# Fitting a minibinder to an ArsR-type helix-turn-helix protein

The starting design was a 65-residue minibinder that set three helices against its target, an HTH arsR-type domain-containing protein.

Target sequence: MSIDVSLALKALDNPTRLKILNWLKEPRRHFPSQEVDPETTGVCVSIIQDKAGLSQPTVSLYLSTLQRAQLVTSQRIGPWTYYKRNEASIALLKEALGELI

Starting binder: SPEEARARAEHREMPRKLIPRLDTEGDPEFLRKLLAGEPAAMREYRRIIRVLIRRDARHMRRLAQ

Modelled complex:
């Protein structure tokens, strides 16, 4: 498994996308209103949208941008899509950034 | 010489000093200010990301040589 460092850095060149990643690091703390356990299942797009205060097209674009950069993963259960932070990829990113001398 | 190697190692630590501010465990006060939307923290975050983008581009050019 590898990570595209350039794509990941560009995905993080937006403070709101960083906020979403940090919320997903502690999803039970940040999304207590979601009935389905957000740590095991992920956080539903609409729940992220509400917390971010963004339009649906904007939050969908932001989550898609993070997913293409491998910073989040998603799963679809019925009509809903749930997102999780991709801890394995983020660990690889941190290692690669430490090599940026 | 050992002194030159140490100076180069210190120069290479600049990205490592920036990385903690991108991670809650590294600089939680900065992250708290950023999540609160403080303008100075948001400007500093954009500066950090732009520095890393430039260093990544330079690193990739060296690997291509």

In the binder's first helix, P15 and I19 lay against target I101 and L97, while D23 formed salt bridges with target K25 and K94. The second helix met target K19 and N22. The third ran along target V5, L9, L12 and P15, with binder R46 and R50 pairing with target D13.

All structures and shifts in binding here came from a computational model judging predicted interfaces, and none was measured.

## Step 1: Positions 12 and 58

The changes R12->H and R58->L replaced binder arginines that had no lasting contact with the target. Predicted binding stayed about the same. Neither new side chain engaged the target either, which probably explains the indifference, and the starting design was kept.

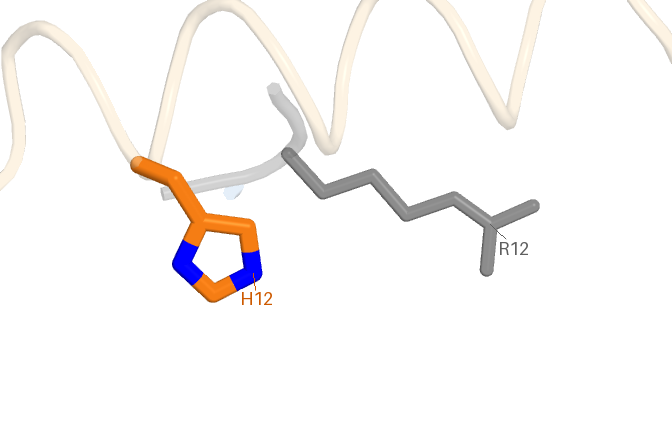
R12->H with the old binder laid onto the new pose, the old side chain gray and the new one orange; target residues, blue in close-ups, are too distant to appear here. Dashes in these pictures mark polar contacts in a single prediction; some don't hold up in repeat predictions, and the text doesn't count them.

## Step 2: Position 21

R21->L changed a residue near the end of the binder's first helix, where arginine had no consistent partner on the target. The variant was predicted to bind far more tightly and became the best design so far.

The new leucine made a backbone hydrogen bond with target N22. Binder P15 and L18 also gained contact with target L97, and binder I19 with target K94, although the third helix lost some contacts. The likely benefit was a better seating of the whole first helix, perhaps helped by removing a positive charge near a lysine-bearing surface.

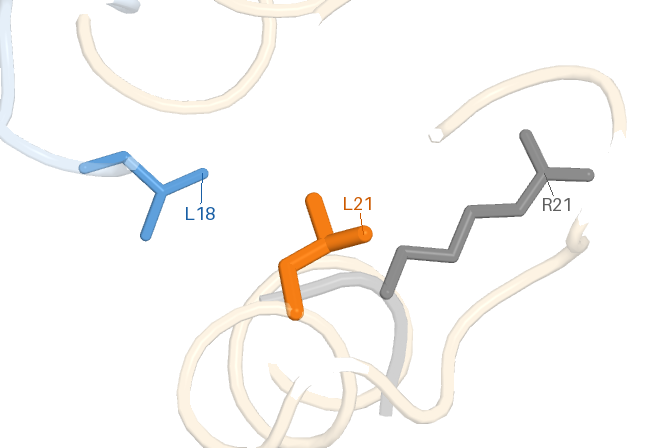
R21->L beside target L18.

## Step 3: Positions 24 and 35

Next came T24->G, in the loop after the first helix, and L35->N, in the second helix. The threonine had rested on target N22, and the leucine on target K19. The pair gave a better predicted binder, and both changes were carried forward.

G24 formed a backbone hydrogen bond with target N22, while N35 preserved the packing and backbone hydrogen bond at target K19. Glycine can adopt backbone angles that other residues resist, so it may have eased the loop into place, but its share could not be separated from the asparagine's.

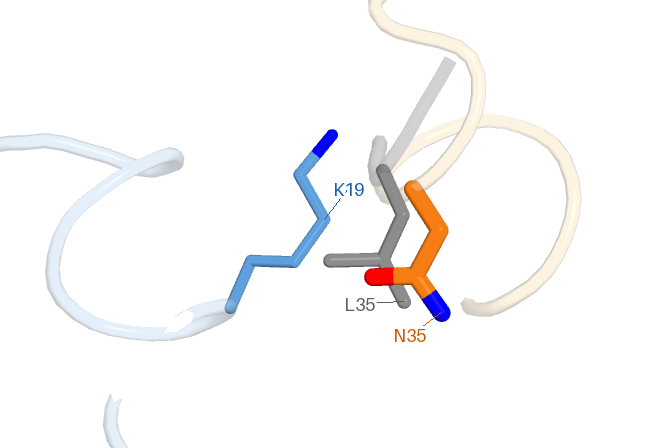
L35->N next to target K19.

## Step 4: Positions 18 and 53

L18->F enlarged a binder side chain lying against target L97, and I53->M replaced one that met target L9 and K10. There was little predicted effect, and neither was kept.

The phenylalanine also reached target L12, and the methionine target D13. However, binder P15 lost target L100 and I101, and binder Y45 stopped leaning on target L12, so gains and losses may have cancelled.

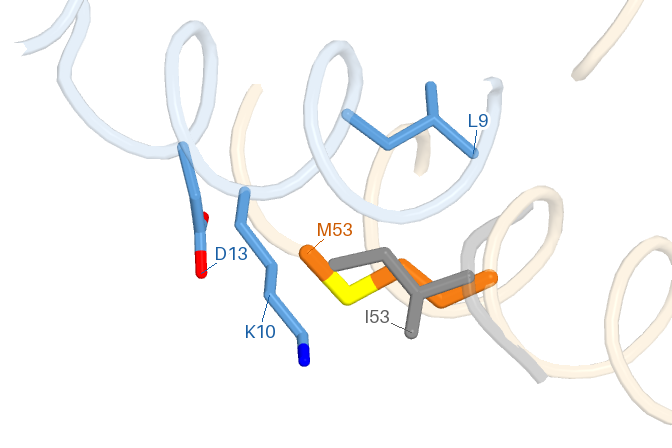
I53->M with target L9, K10 and D13.

## Step 5: Positions 15 and 56

P15->A replaced a first-helix proline nestled among target L97, L100 and I101. Alongside it, D56->Y replaced a third-helix aspartate touching target V5. The predicted effect was positive, making this the best design so far.

Alanine kept the proline's partners. Tyrosine spread across target V5, L9, L97 and L100 and hydrogen-bonded to the backbone of target A96. An aromatic ring plausibly suited this hydrophobic patch better than a charge, and alanine generally suits a helix better than proline, so either change could have helped.

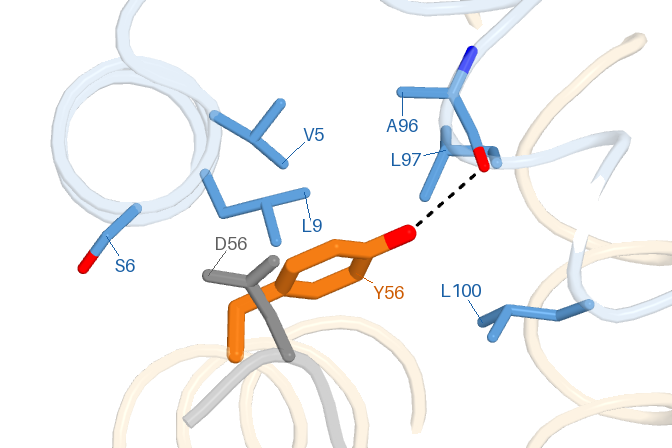
D56->Y among target V5, S6, L9, A96, L97 and L100.

## Step 6: Positions 11 and 42

H11->A shortened a histidine that only grazed target L100, and M42->S a methionine resting on target P15. The variant was neither a better nor a poorer predicted binder and was set aside. Both new residues merely brushed those partners, suggesting that neither larger side chain was essential.

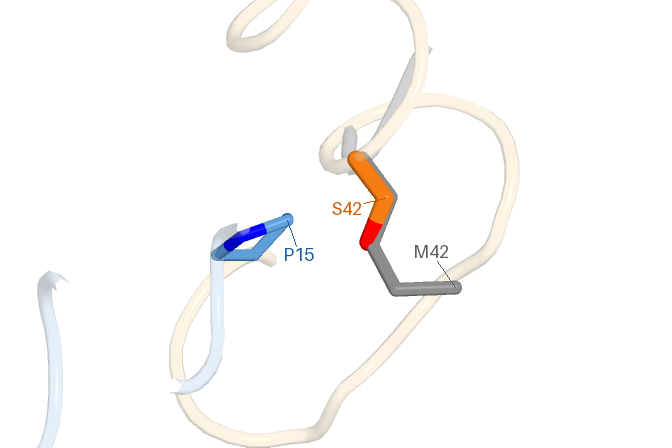
M42->S near target P15.

## Step 7: Positions 35 and 51

N35->H altered the binder residue against target K19, while V51->I altered one with no regular target contact. Predicted binding hardly moved, and the pair was dropped.

Histidine held the same packing and backbone hydrogen bond, and isoleucine stayed out of the interface. Leucine, asparagine and histidine had all made that bond at position 35, so it appeared to depend little on the side chain.

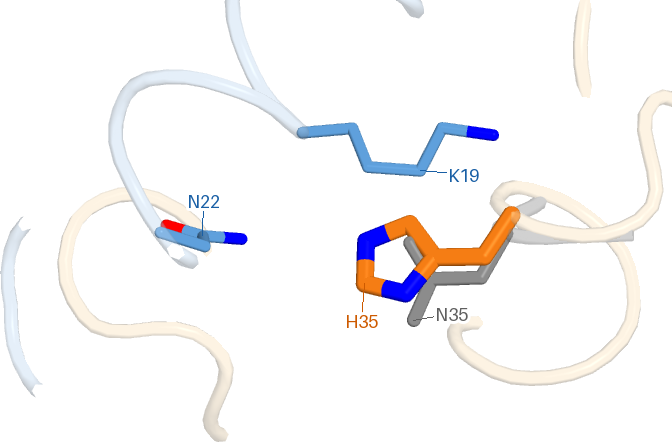
N35->H with target K19 and N22.

## Step 8: Positions 11 and 55

H11->A returned, this time with R55->G in the third helix. Both old residues had only skimmed target L100. This design was predicted to bind more tightly and took over as the best design so far.

The new residues remained marginal, but binder L52 gained target L97, Y56 settled against target A96, and H59 hydrogen-bonded to target E99, while some contacts with target L9 and D13 disappeared. Removing the arginine may have let the helix lean toward the target's C-terminal end. The flat result with H11->A in step 6 fitted that idea, though R55->G was never tried alone.

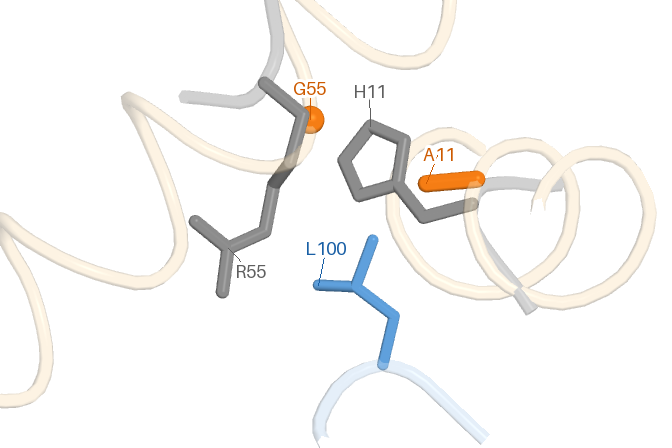
R55->G and H11->A around target L100.

## Step 9: Positions 12 and 42

R12->E reversed the charge of a binder residue that by now lay against target L100 and I101, and M42->S again trimmed the methionine on target P15. The predicted effect was neutral, so neither change stayed.

Glutamate retained only target I101, and serine made faint contact with target P15. A positive charge at position 12 seemed unnecessary beside these nonpolar side chains.

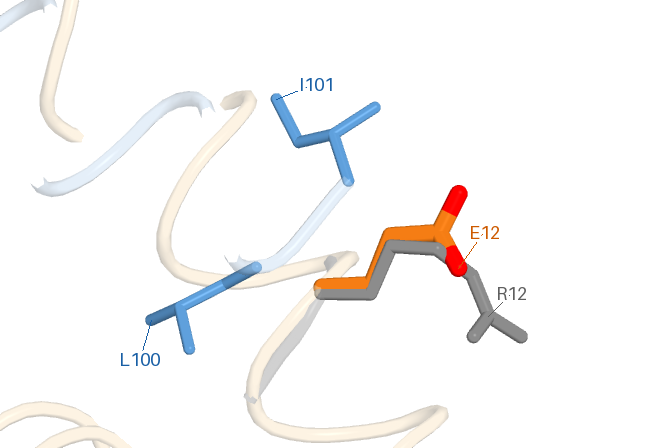
R12->E beside target L100 and I101.

## Step 10: Positions 18 and 42

Here L18->F was combined with M42->S, replacing residues that touched target L97 and P15, respectively. The variant came out level with the best design so far in predicted binding and was not adopted.

Phenylalanine added target L9, but binder A15 and L52 lost target L97, and serine scarcely reached target P15. As in step 4, the ring seemed to redistribute packing without improving it.

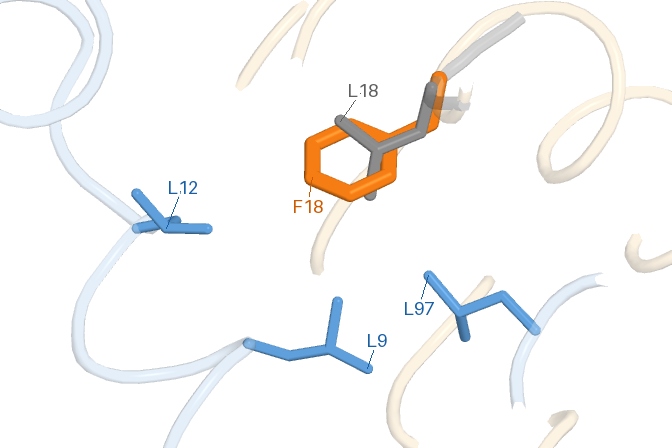
L18->F among target L9, L12 and L97.

## Step 11: Position 12

R12->Q alone replaced the arginine lying along target L100 and I101. Predicted binding was essentially unchanged, and arginine stayed.

Glutamine traded that packing for a hydrogen bond to the backbone of target L100. Such a bond may bring little at the edge of an interface, where water competes for the same groups.

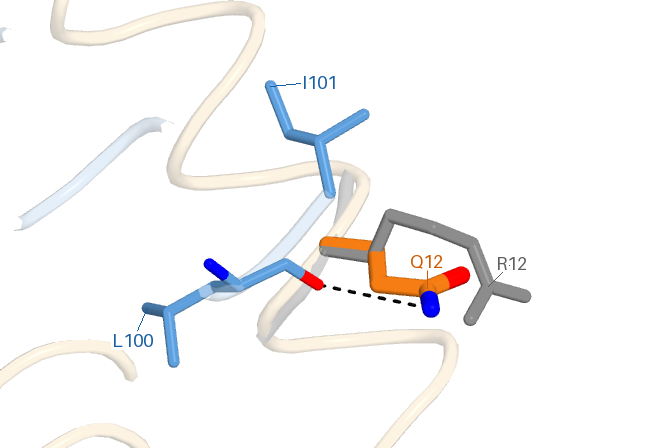
R12->Q with target L100 and I101.

## Step 12: Positions 21 and 23

L21->M changed a residue with a backbone hydrogen bond to target N22. D23->Y removed an aspartate that touched target K25 and formed salt bridges with target R85 and K94. The result was an equally good predicted binder, and it was not taken further.

Methionine kept the backbone bond, and tyrosine lay against target K25, I90 and K94. Its packing may have compensated for the lost charge pairing.

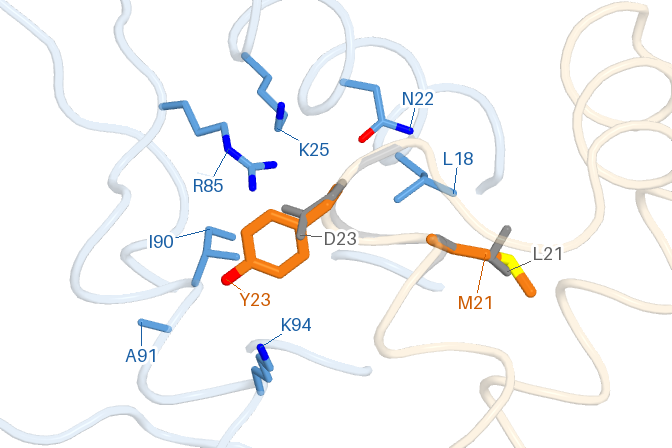
D23->Y and L21->M with nearby target residues, including N22, K25, R85, I90 and K94.

## Step 13: Position 19

I19->L moved the branch point of a side chain sitting against target K94 and L97. It made no appreciable difference to predicted binding, so isoleucine remained. Leucine met the same partners, suggesting that hydrophobic bulk mattered more here than exact shape.

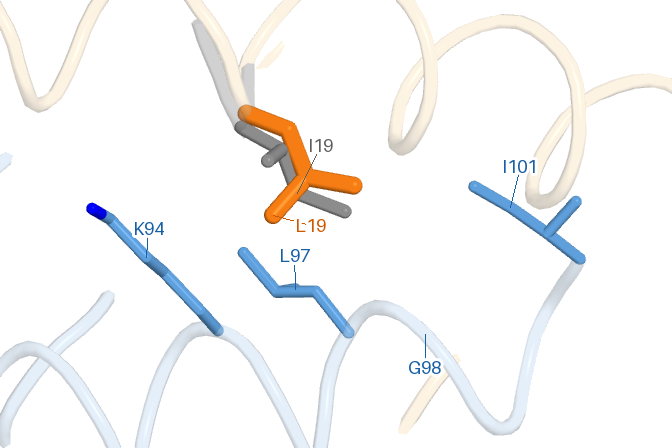
I19->L near target K94, L97, G98 and I101.

## Step 14: Positions 42 and 45

M42->A cut back the methionine on target P15. Y45->F removed the hydroxyl from a tyrosine that touched target L12, P15 and L18 and hydrogen-bonded to the backbone of that L12. Predicted binding held steady, and the changes were left behind.

Alanine only brushed target P15. Phenylalanine lost target L12 but still covered target P15 and L18, so the hydroxyl appeared dispensable.

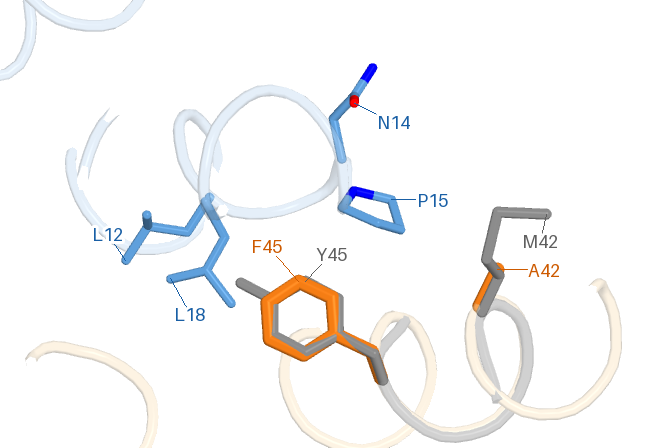
Y45->F and M42->A with target L12, N14, P15 and L18.

## Step 15: Positions 12 and 59

R12->E was paired with H59->R. The old arginine had touched target L100 and I101, while the histidine had met target E99 and L100, hydrogen-bonding to the glutamate. No clear predicted gain or loss followed, and neither change was retained.

Binder E12 kept target I101, and R59 formed a salt bridge with target E99. Binder Y56, however, lost packing against target A96 and L100, possibly offsetting the new charge pair.

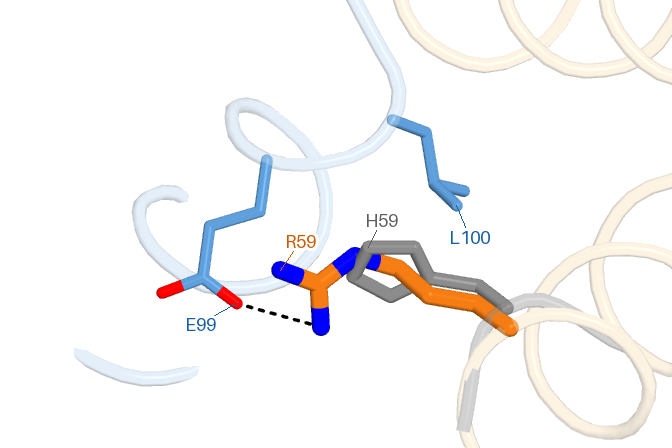
H59->R beside target E99 and L100.

## Step 16: Positions 24 and 55

G24->Q and G55->L gave side chains to two binder glycines. The first had made a backbone hydrogen bond with target N22, and the second had lightly touched target L100. The variant was predicted to bind more weakly and was discarded.

Glutamine rested on target N22 without the backbone bond, as threonine once had. Leucine found no stable partner, and binder L52 and Y56 lost their packing against target L97 and A96. Bulk at either site may have hindered a close approach, since contacts gained in steps 3 and 8 were undone.

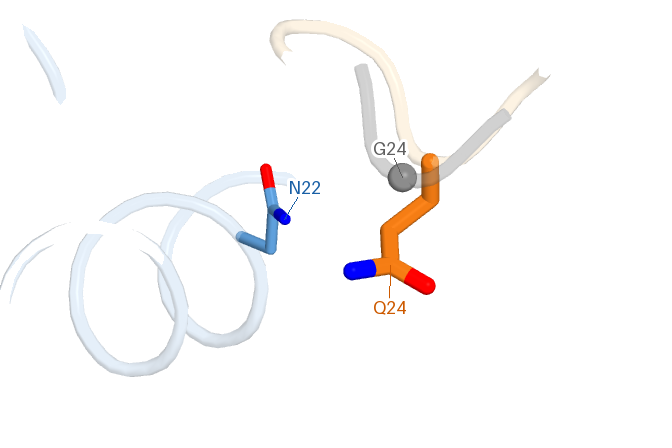
G24->Q next to target N22.

## Step 17: Positions 15 and 22

A15->V enlarged the alanine among target L97, L100 and I101. L22->E put a charge where leucine had lain against target L93 and K94 and made a backbone hydrogen bond with target R85. The predicted effect was strongly negative, and the best design so far stood.

The binder shifted its pose. Glutamate was left grazing target K25, valine met target K94 and L97, and binder R12 and R16 lost their hold on the target's C-terminal end. Burying a charge against target L93 would probably have been costly, though crowding by valine could also have contributed.

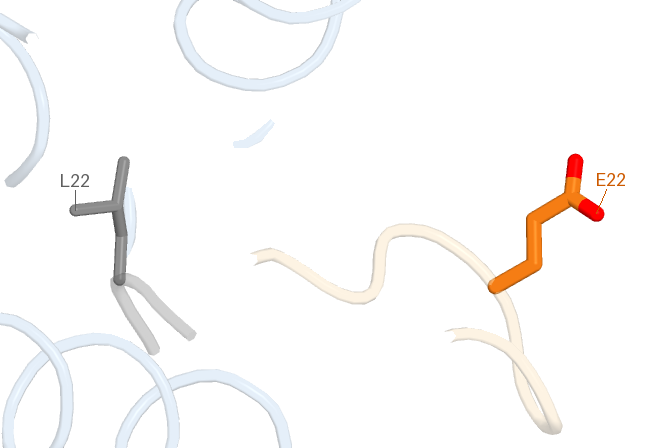
L22->E with the old binder laid onto the new pose and no target residue near enough to be drawn.

## Step 18: Positions 21 and 34

L21->V replaced the leucine bonded through the backbone to target N22, and L34->A shortened a second-helix leucine on target P15. Together they made a poorer predicted binder, and neither was kept.

Valine preserved the bond and touched target L18, and alanine still reached target P15. Nearby, though, binder D23 lost its salt bridge with target R85, and binder G24 its bond with target N22. Valine, which branches close to the backbone, may have disturbed the end of the helix, or the smaller alanine may have let the second helix shift.

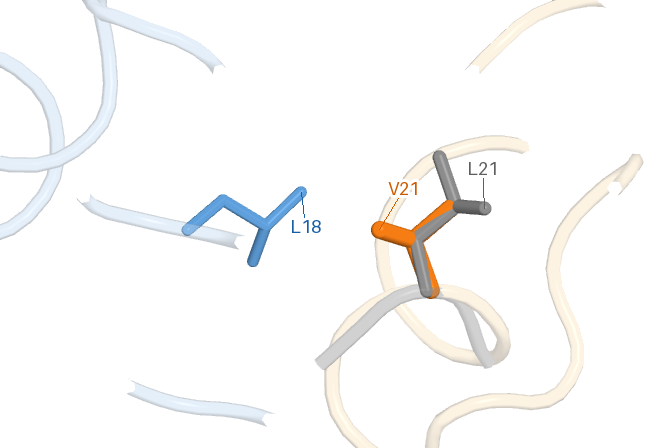
L21->V beside target L18.

## What this target wanted from a binder

The best design overall came from step 8 and carried H11->A, P15->A, R21->L, T24->G, L35->N, R55->G and D56->Y. It was predicted to bind far more tightly than the start, and its interface was modelled with confidence.

Final binder: SPEEARARAEAREMARKLIPLLDGEGDPEFLRKLNAGEPAAMREYRRIIRVLIRGYARHMRRLAQ

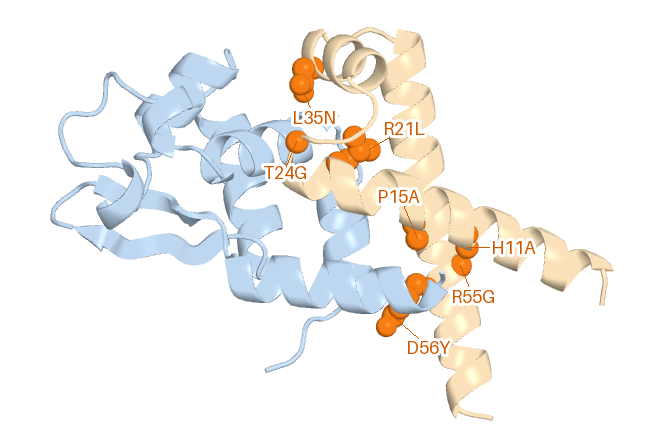
The final complex, with the target pale blue, the binder pale orange and the side chains that differ from the start as orange spheres.

The predictions favored nonpolar cover for the target's C-terminal helix and tail, supplied by binder A15, L18, I19 and L22. Along the third helix, binder Y45, I49, L52 and I53 covered the patch around target L9, L12 and P15, and aromatic Y56 bridged target V5 and L100. Polar contacts bordered this core: binder R46 and R50 with target D13, binder D23 with target R85 and K94, and binder H59 with target E99. Those two arginines were never varied, whereas positions 23 and 59 accepted alternatives.

The clearest single preference was for leucine over arginine at binder position 21, where methionine also appeared acceptable. Paired changes pointed to glycine at 24, for the backbone bond with target N22, and to glycine at 55. Positions 12, 35 and 42 were tolerant, and extra bulk at 18 brought no evident gain.

The predictions disfavored a charge at 22 combined with valine at 15, larger residues at 24 and 55, and valine at 21 combined with alanine at 34, although no member of those pairs was tested alone. Overall, they favored side chains that let the helices and loop sit closely, while a new contact that came at the expense of another usually brought little.